Nanobody mutations at the surface of a Paracoccaceae TetR family regulator

Target, a TetR family transcriptional regulator from Paracoccaceae (possibly a single domain): MSRPRSVPDAKVMSVVRKLLASGGERAASFAAVSQAAGLAGSSLVQRYGSRQGMVRAALVDGWSDLMARTEAAAGAAPRGAKGGTGFLKQLERGGGDLIALLAPRQRDPALRDLAEGWRARVEAELALRIGTGEGQKPARARDAATLAFAAWLGRLLWQQAGPGGATGLKLKTIVRGRG

Starting binder, a 126-residue nanobody (VHH): QVQLQESGGGLVAAGGSLRLSCAASGNIFNSMIVGWYRQAPGKERELVASILSEYFTNYADSVKGRFTISRDNAKNTVYLAMASLKPEDTAVYYCAAKNLNSQSWTRLKASDYQYWGQGTQVTVSS

In silico complex, binder last:
């Protein structure tokens, strides 16, 4: 079965996210997306309804991609602290602009639901690997995973802040705690 | 406009399985939430499961672990795979869809959905 000749939604979503990352929400106009994706503006309106709808769809697609990469990273990571470190390392290498996905959630409950679902999944995978390494009660493993996730995000944010942004905080320190 | 058409209902023995399909006109996978609802005789219509994407699904507690909602972008179709069926699952099952807006999608009520199918009967015998 041959594919339709129309521009696939996945390409449009990627273009929108690239425009958002480079120029913020206002950069993702129908005109800019039409030019970059090669799809008429009327077709964008037909597919997405509004500019806000198109932007939301692109962010939903981005969260879905991130979740897919999270599941793949978890599937490749063994139990224990080394597995937890490998999991976070693999997730960092998957690309995309996590900060660009996170920022809009403050004002959009639908996007907040997706971000919370992703956070819960990452924390669960970390807890599973931290818990087996320490032999601790599930509640303590969950607490450690919450701290590890927060520290990991802080590390990522600072690394993306520009020249000299690296904190020196290593992934194995995050997973093992105060080490 | 979106039109929804359910299929796959029928009679099945307790412990059995069925797979419901919801075929849609238009592209329901771009930014639409799709939900399966059911209504047993004398009861209110209730959420069974909903899906935004392959990785973002929501289930009622009564079906969690037994039912799986999924979507096929190429066929513009959402499925409800039902396993370990019980007589209590007997109901008319409805497919519903709405455009995603800023509203929390995991807390939607039946009245929030814009499009509804005609329903398909599922009967689970003892």
């Amino acid at each position: 079965m041959s594919r339709p000749r129309s521009v696939p939604d996945a390409k449009v979503m990627s273009v929108v996210r690239k425009l958002l990352a480079s120029g913020g929400e206002r950069a993702a106009s129908f005109a800019a997306v039409s030019q970059a994706a090669g799809l008429a503006g009327s077709s964008l309106v037909q597919r997405y309804g509004s500019r806000q709808g198109m932007v939301r769809a692109a962010l939903v697609d981005g969260w879905s991609d991130l979740m897919a990469r999270t599941e793949a990273a978890a599937g490749a990571a063994p139990r224990g602290a080394k597995g937890g470190t490998g999991f976070l390392k693999q997730l960092e290498r998957g690309g995309g602009d996590l900060i660009a996905l996170l920022a809009p959630r403050q004002r959009d409950p639908a996007l907040r639901d997706l971000a919370e679902g992703w956070r819960a999944r990452v924390e669960a995978e970390l807890a599973l690997r931290i818990g087996t390494g320490e032999g601790q009660k599930p509640a303590r493993a969950r607490d450690a995973a919450t701290l590890a996730f927060a520290a990991w995000l802080g590390r990522l944010l600072w690394q993306q802040a520009g020249p000299g942004g690296a904190t020196g905080l290593k992934l194995k320190t995050i997973v093992r705690g105060r080490g | 406009q979106v039109q929804l058409q359910e299929s796959g209902g029928g009679l099945v023995a307790a412990g059995g399985s069925l797979r419901l399909s919801c075929a849609a006109s238009g592209n329901i996978f771009n930014s639409m939430i799709v939900g399966w609802y059911r209504q047993a005789p004398g009861k209110e219509r209730e959420l069974v499961a909903s899906i935004l994407s392959e990785y973002f699904t929501n289930y009622a507690d009564s079906v969690k672990g037994r039912f799986t909602i999924s979507r096929d972008n190429a066929k513009n179709t959402v499925y409800l795979a039902m396993a370990s069926l019980k007589p209590e699952d007997t109901a008319v099952y409805y497919c519903a869809a709405k455009n995603l807006n800023s509203q929390s999608w995991t807390r939607l009520k039946a009245s929030d959905y814009q499009y509804w199918g005609q329903g398909t009967q599922v009967t689970v015998s003892s």

The site was a mostly helical surface spanning target residues 45 to 71 and 108 to 118, with nonpolar Val60, Trp63, Met67 and Leu114 alongside polar Arg56, Ser64 and Asp113. CDR1 of the starting binder reached target Asp9, CDR2 lay over the nonpolar residues and Ser64, and CDR3 met Arg56, Ala110, Asp113 and Leu114. Numbering is sequential along each chain and follows no antibody scheme.

All structures and binding effects were computed, and none was tested experimentally. Each mutant was built on and compared with the baseline, the best design up to that point.

With Leu100Thr, predicted binding fell far below that of the starting design. Leu100, in CDR3, had packed against target Arg56, whose long side chain offers a nonpolar stalk beneath its charged tip. The mutant could not be placed reliably on the target. Threonine is shorter and more polar, so it probably could not supply that packing.

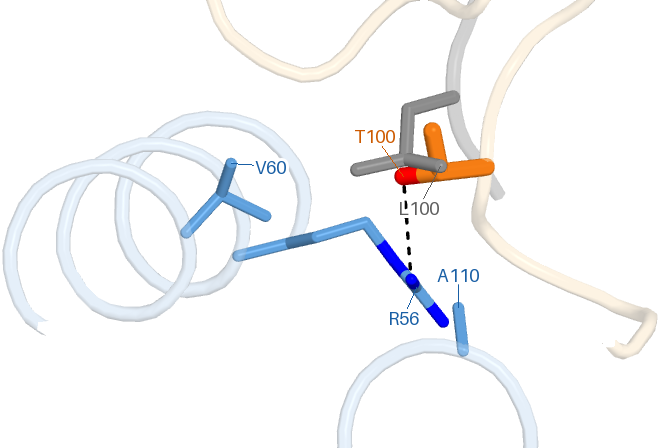
Leu100Thr beside target Arg56, Val60 and Ala110, with the old side chain gray, the new one orange and target residues blue. In every panel, a dashed line is a polar contact in that particular model; the text counts only contacts that most of the models share.

Ser31Pro was predicted to be a stronger binder and became the baseline. In CDR1, serine had only grazed target Ala57, whereas proline packed against both Ala57 and Val60. Binder Phe29 also gained contacts with target Gln46 and Gly49, and binder Thr106 added a backbone hydrogen bond to Asp113. The compact nonpolar ring plausibly suited this small hydrophobic patch and may have steadied the loop.

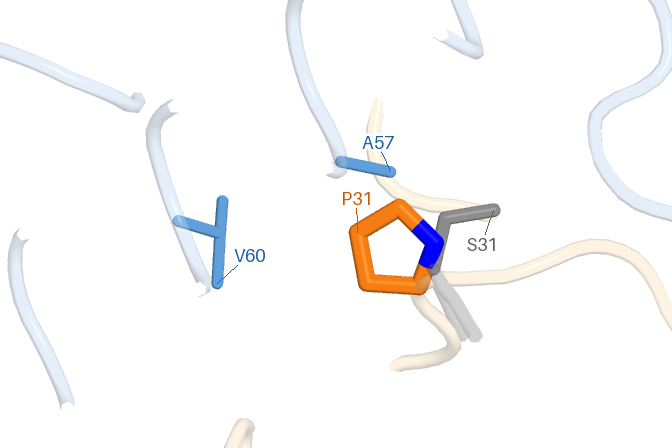
Ser31Pro with target Ala57 and Val60.

Phe29Leu/Phe56Trp likely made the binder much looser, and was dropped. Phe29 in CDR1 had rested on target Gln46 and Gly49, and Phe56 in CDR2 on Trp63, Met67 and Leu114. No dependable pose emerged. Losing one ring or enlarging the other could each have spoiled the fit, but the pair did not show which.

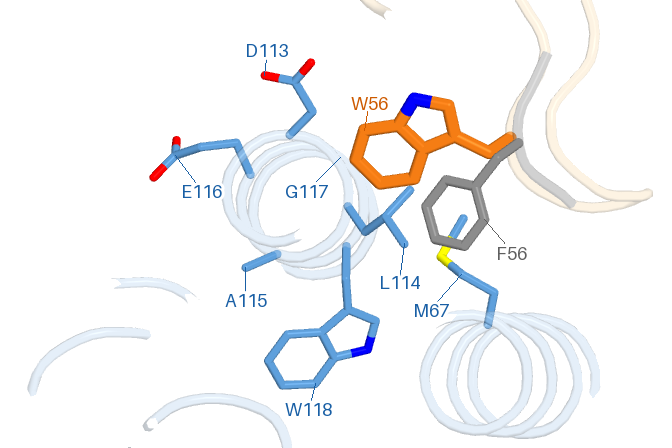
Phe56Trp laid onto the earlier pose, near target Met67, Leu114 and Trp118.

For Asn30Glu/Ser53Thr, the predicted outcome was a gain of affinity, and both mutations joined Pro31 in the baseline. In CDR1, Glu30 lost the hydrogen bond asparagine had made to target Asp9, but kept a backbone-to-backbone bond with Arg47 and packing on Tyr48. In CDR2, Thr53 preserved serine's hydrogen bond to target Ser64 and, with its extra methyl group, also packed against that residue. Binder Phe56 now touched Ser64 too. Neither mutation could be credited alone.

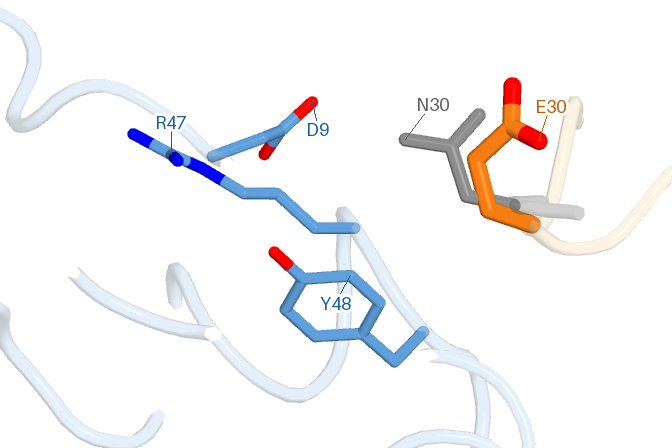
Asn30Glu with target Asp9, Arg47 and Tyr48.

Modelled binding dropped sharply after Phe56Leu, leaving the baseline unchanged. The phenyl ring had spanned target Trp63, Ser64, Met67 and Leu114, and with leucine the complex had no trustworthy arrangement. Since leucine is also hydrophobic, this patch seemed to need the particular size and flat shape of phenylalanine.

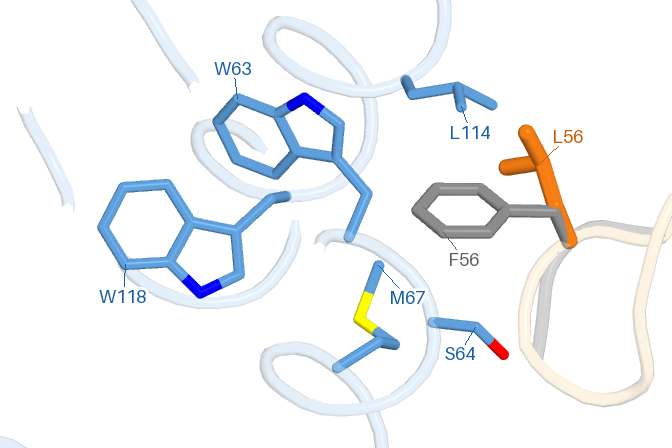
Phe56Leu laid onto the earlier pose, among target Trp63, Ser64, Met67, Leu114 and Trp118.

Pro31Phe/Gln103Gly was a far weaker binder in the prediction and was discarded. Pro31 had sat against target Arg56, Ala57 and Val60, while Gln103 in CDR3 only brushed Pro109 and Ala110. The mutant's position on the target was uncertain. Crowding by the large ring at 31 was a plausible cause, though glycine could also have made CDR3 too flexible.

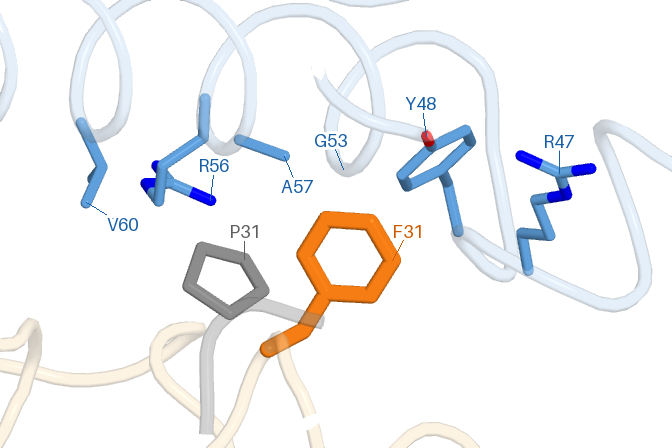
Pro31Phe laid onto the earlier pose, near target Tyr48, Arg56, Ala57 and Val60.

Leu100Lys was expected to loosen binding greatly and was not kept. In this baseline, Leu100 packed on target Arg56 and Ala110, and lysine gave no reliable complex. It had the length that threonine lacked, but would have brought a positive charge close to the arginine. Both results suggested a need for nonpolar bulk here.

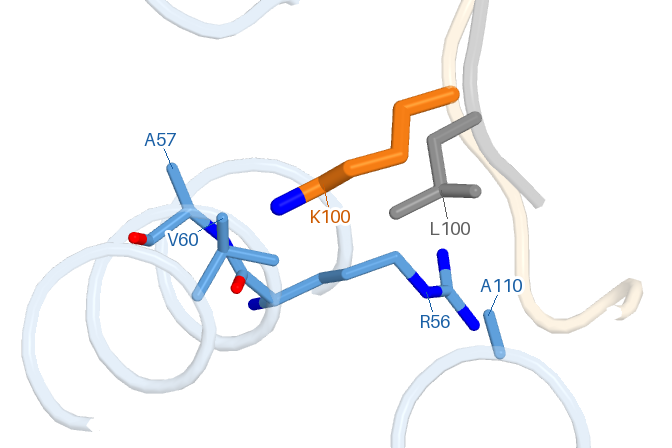
Leu100Lys laid onto the earlier pose, with target Arg56, Ala57, Val60 and Ala110.

Thr53Gly brought a predicted loss of affinity, so threonine stayed. Its hydrogen bond and packing with target Ser64 both disappeared, and glycine made no lasting contact. Binder Tyr55 picked up packing on Ser64, which apparently did not make up for the missing side chain.

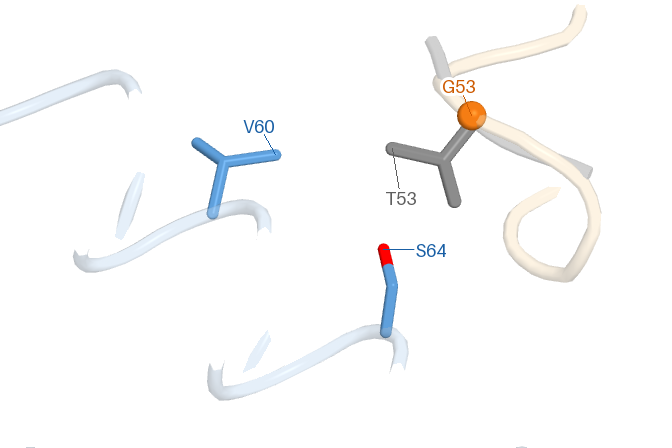
Thr53Gly with target Val60 and Ser64.

After Asn101Leu, computed binding moved neither up nor down appreciably, and the baseline stood. Both side chains at this CDR3 position only skimmed target Arg56, Asp108 and Ala110. The backbone hydrogen bond to Ala110 passed from binder Ser102 to Gln103, while binder Leu100 lost its packing on Arg56 and Thr106 its packing on Asp113. The loop seemed to adjust with little net effect.

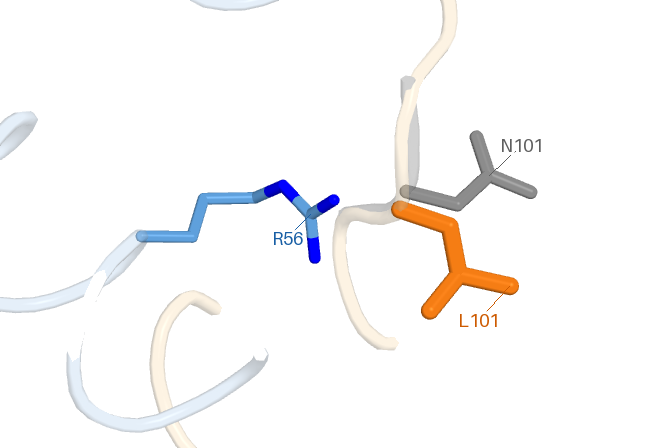
Asn101Leu beside target Arg56.

Tyr55Asp/Gln103Ile was modelled as a much weaker binder and was set aside. Tyr55 in CDR2 had lain along target Met67, Ala68 and Glu71, whereas Gln103 made only glancing contact with Pro109 and Ala110. No credible pose was found. Aspartate would have removed the ring and put a negative charge near Glu71, making it the likelier cause, although an effect of isoleucine could not be excluded.

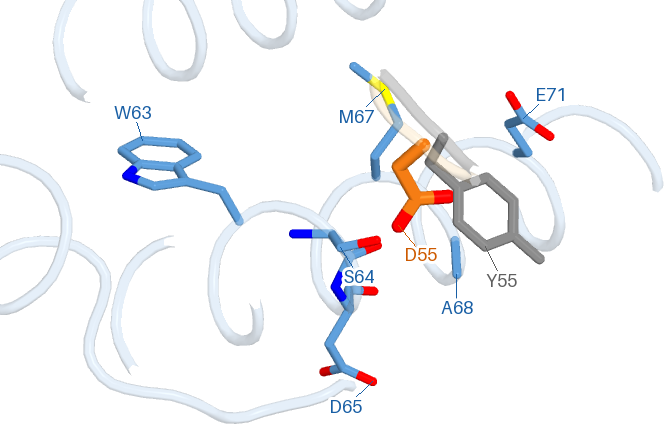
Tyr55Asp laid onto the earlier pose, near target Asp65, Met67, Ala68 and Glu71.

Leu52Ala/Leu100Phe likely made the binder looser and was not carried forward. Leu52 in CDR2 had packed on target Val60 and Leu114, but alanine hardly reached Leu114. Phe100 kept the contacts with Arg56 and Ala110 and extended to Val60 and Leu114, the residues Leu52 had covered. Binder Phe56 gained target Gly117 but lost Ser64, and binder Ser102 formed a hydrogen bond to Arg56. In CDR1, Phe29 lost Gln46 and Glu30 lost its backbone bond to Arg47. The larger ring may have partly filled the vacated space while shifting the binder, but the separate effects were unknown.

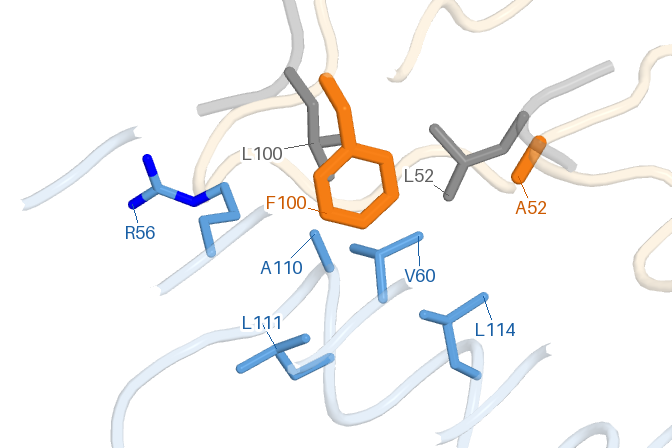
Leu52Ala/Leu100Phe with target Arg56, Val60, Ala110, Leu111 and Leu114.

For Thr53Asn, predicted affinity was essentially unchanged, and threonine was retained. Asparagine kept the hydrogen bond to target Ser64 without the packing. Binder Tyr55 gained contact with Ser64, and Phe29 lost contact with target Tyr48. Taken with the glycine result, this suggested that the hydrogen bond mattered more than threonine's methyl group.

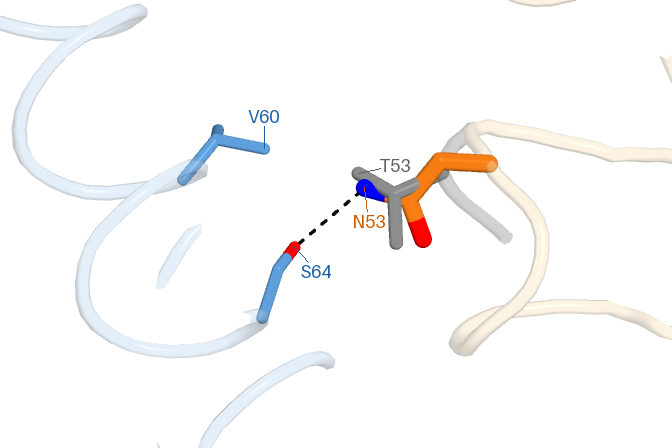
Thr53Asn with target Val60 and Ser64.

Modelled binding stayed about level after Ser102Asp, which was not adopted. This CDR3 residue bonded to target Ala110 backbone to backbone, and aspartate did the same. That probably explained the tolerance, since the bond did not use the side chain.

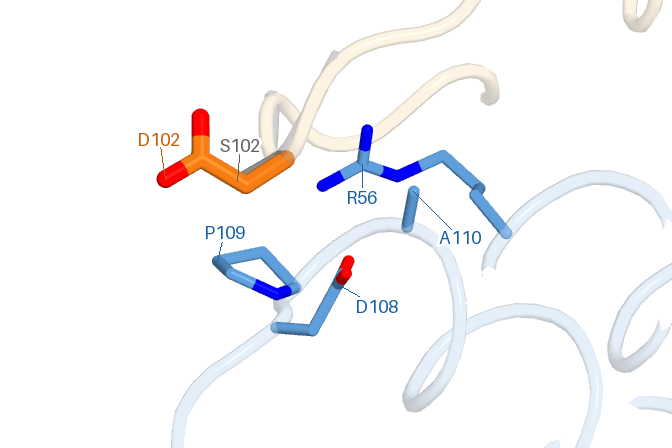
Ser102Asp with target Arg56, Asp108, Pro109 and Ala110.

Ser104Arg was predicted to bind about as well as the baseline and did not replace it. In CDR3, serine's hydrogen bond to target Asp113 gave way to salt bridges with Asp113 and Glu116, plus packing on Pro109 and Asp113. Binder Ser102 lost its backbone bond to Ala110. That loss, or the cost of ordering and desolvating a long charged side chain, may have offset the new contacts.

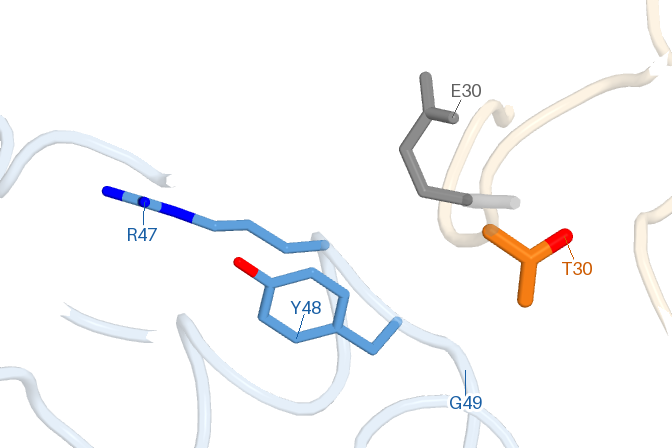
Glu30Thr laid onto the earlier pose, with target Arg47, Tyr48 and Gly49.

Wait: that figure belongs to a different mutant.It shows part of Glu30Thr/Leu52Lys, which was tried just before Ser104Arg on the same baseline. That pair likely made the binder far looser, and was dropped. Glu30 had made a backbone bond with target Arg47 and packed on Tyr48, while Leu52 had covered Val60 and Leu114. The mutant could not be positioned with confidence. A charge on that nonpolar patch was the more plausible cause, although the two mutations were not separated.

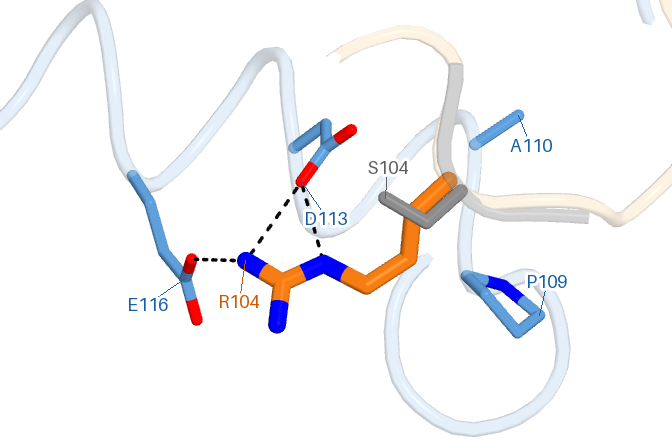
Ser104Arg with target Pro109, Ala110, Asp113 and Glu116.

The best design overall carried Asn30Glu/Ser31Pro/Ser53Thr. It was predicted to bind far better than the start, with moderate confidence in the modelled interface.

Final sequence: QVQLQESGGGLVAAGGSLRLSCAASGNIFEPMIVGWYRQAPGKERELVASILTEYFTNYADSVKGRFTISRDNAKNTVYLAMASLKPEDTAVYYCAAKNLNSQSWTRLKASDYQYWGQGTQVTVSS

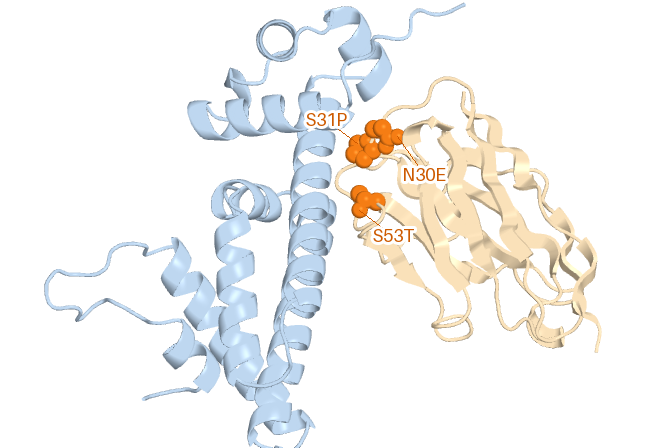
The final complex, with the target pale blue, the binder pale orange and side chains that differ from the start as orange spheres.

For this target, the predictions favored a close-fitting nonpolar core: binder Pro31 on target Ala57 and Val60, Leu52 on Val60 and Leu114, Phe56 on Trp63, Met67 and Leu114, and Leu100 on Arg56 and Ala110. Position 53 called for a small polar side chain able to hydrogen bond with Ser64. Binder Trp105 and Thr106 engaged Asp113 but were never varied. Phe29 and Tyr55 added aromatic packing, though each was changed only as part of a pair. Positions 101, 102 and 104 each accepted a substitution without predicted benefit. The predictions argued against a short polar or positively charged residue at 100, leucine at 56 and glycine at 53, and, less certainly, against bulk at 31, truncation or charge at 52 and an acid at 55.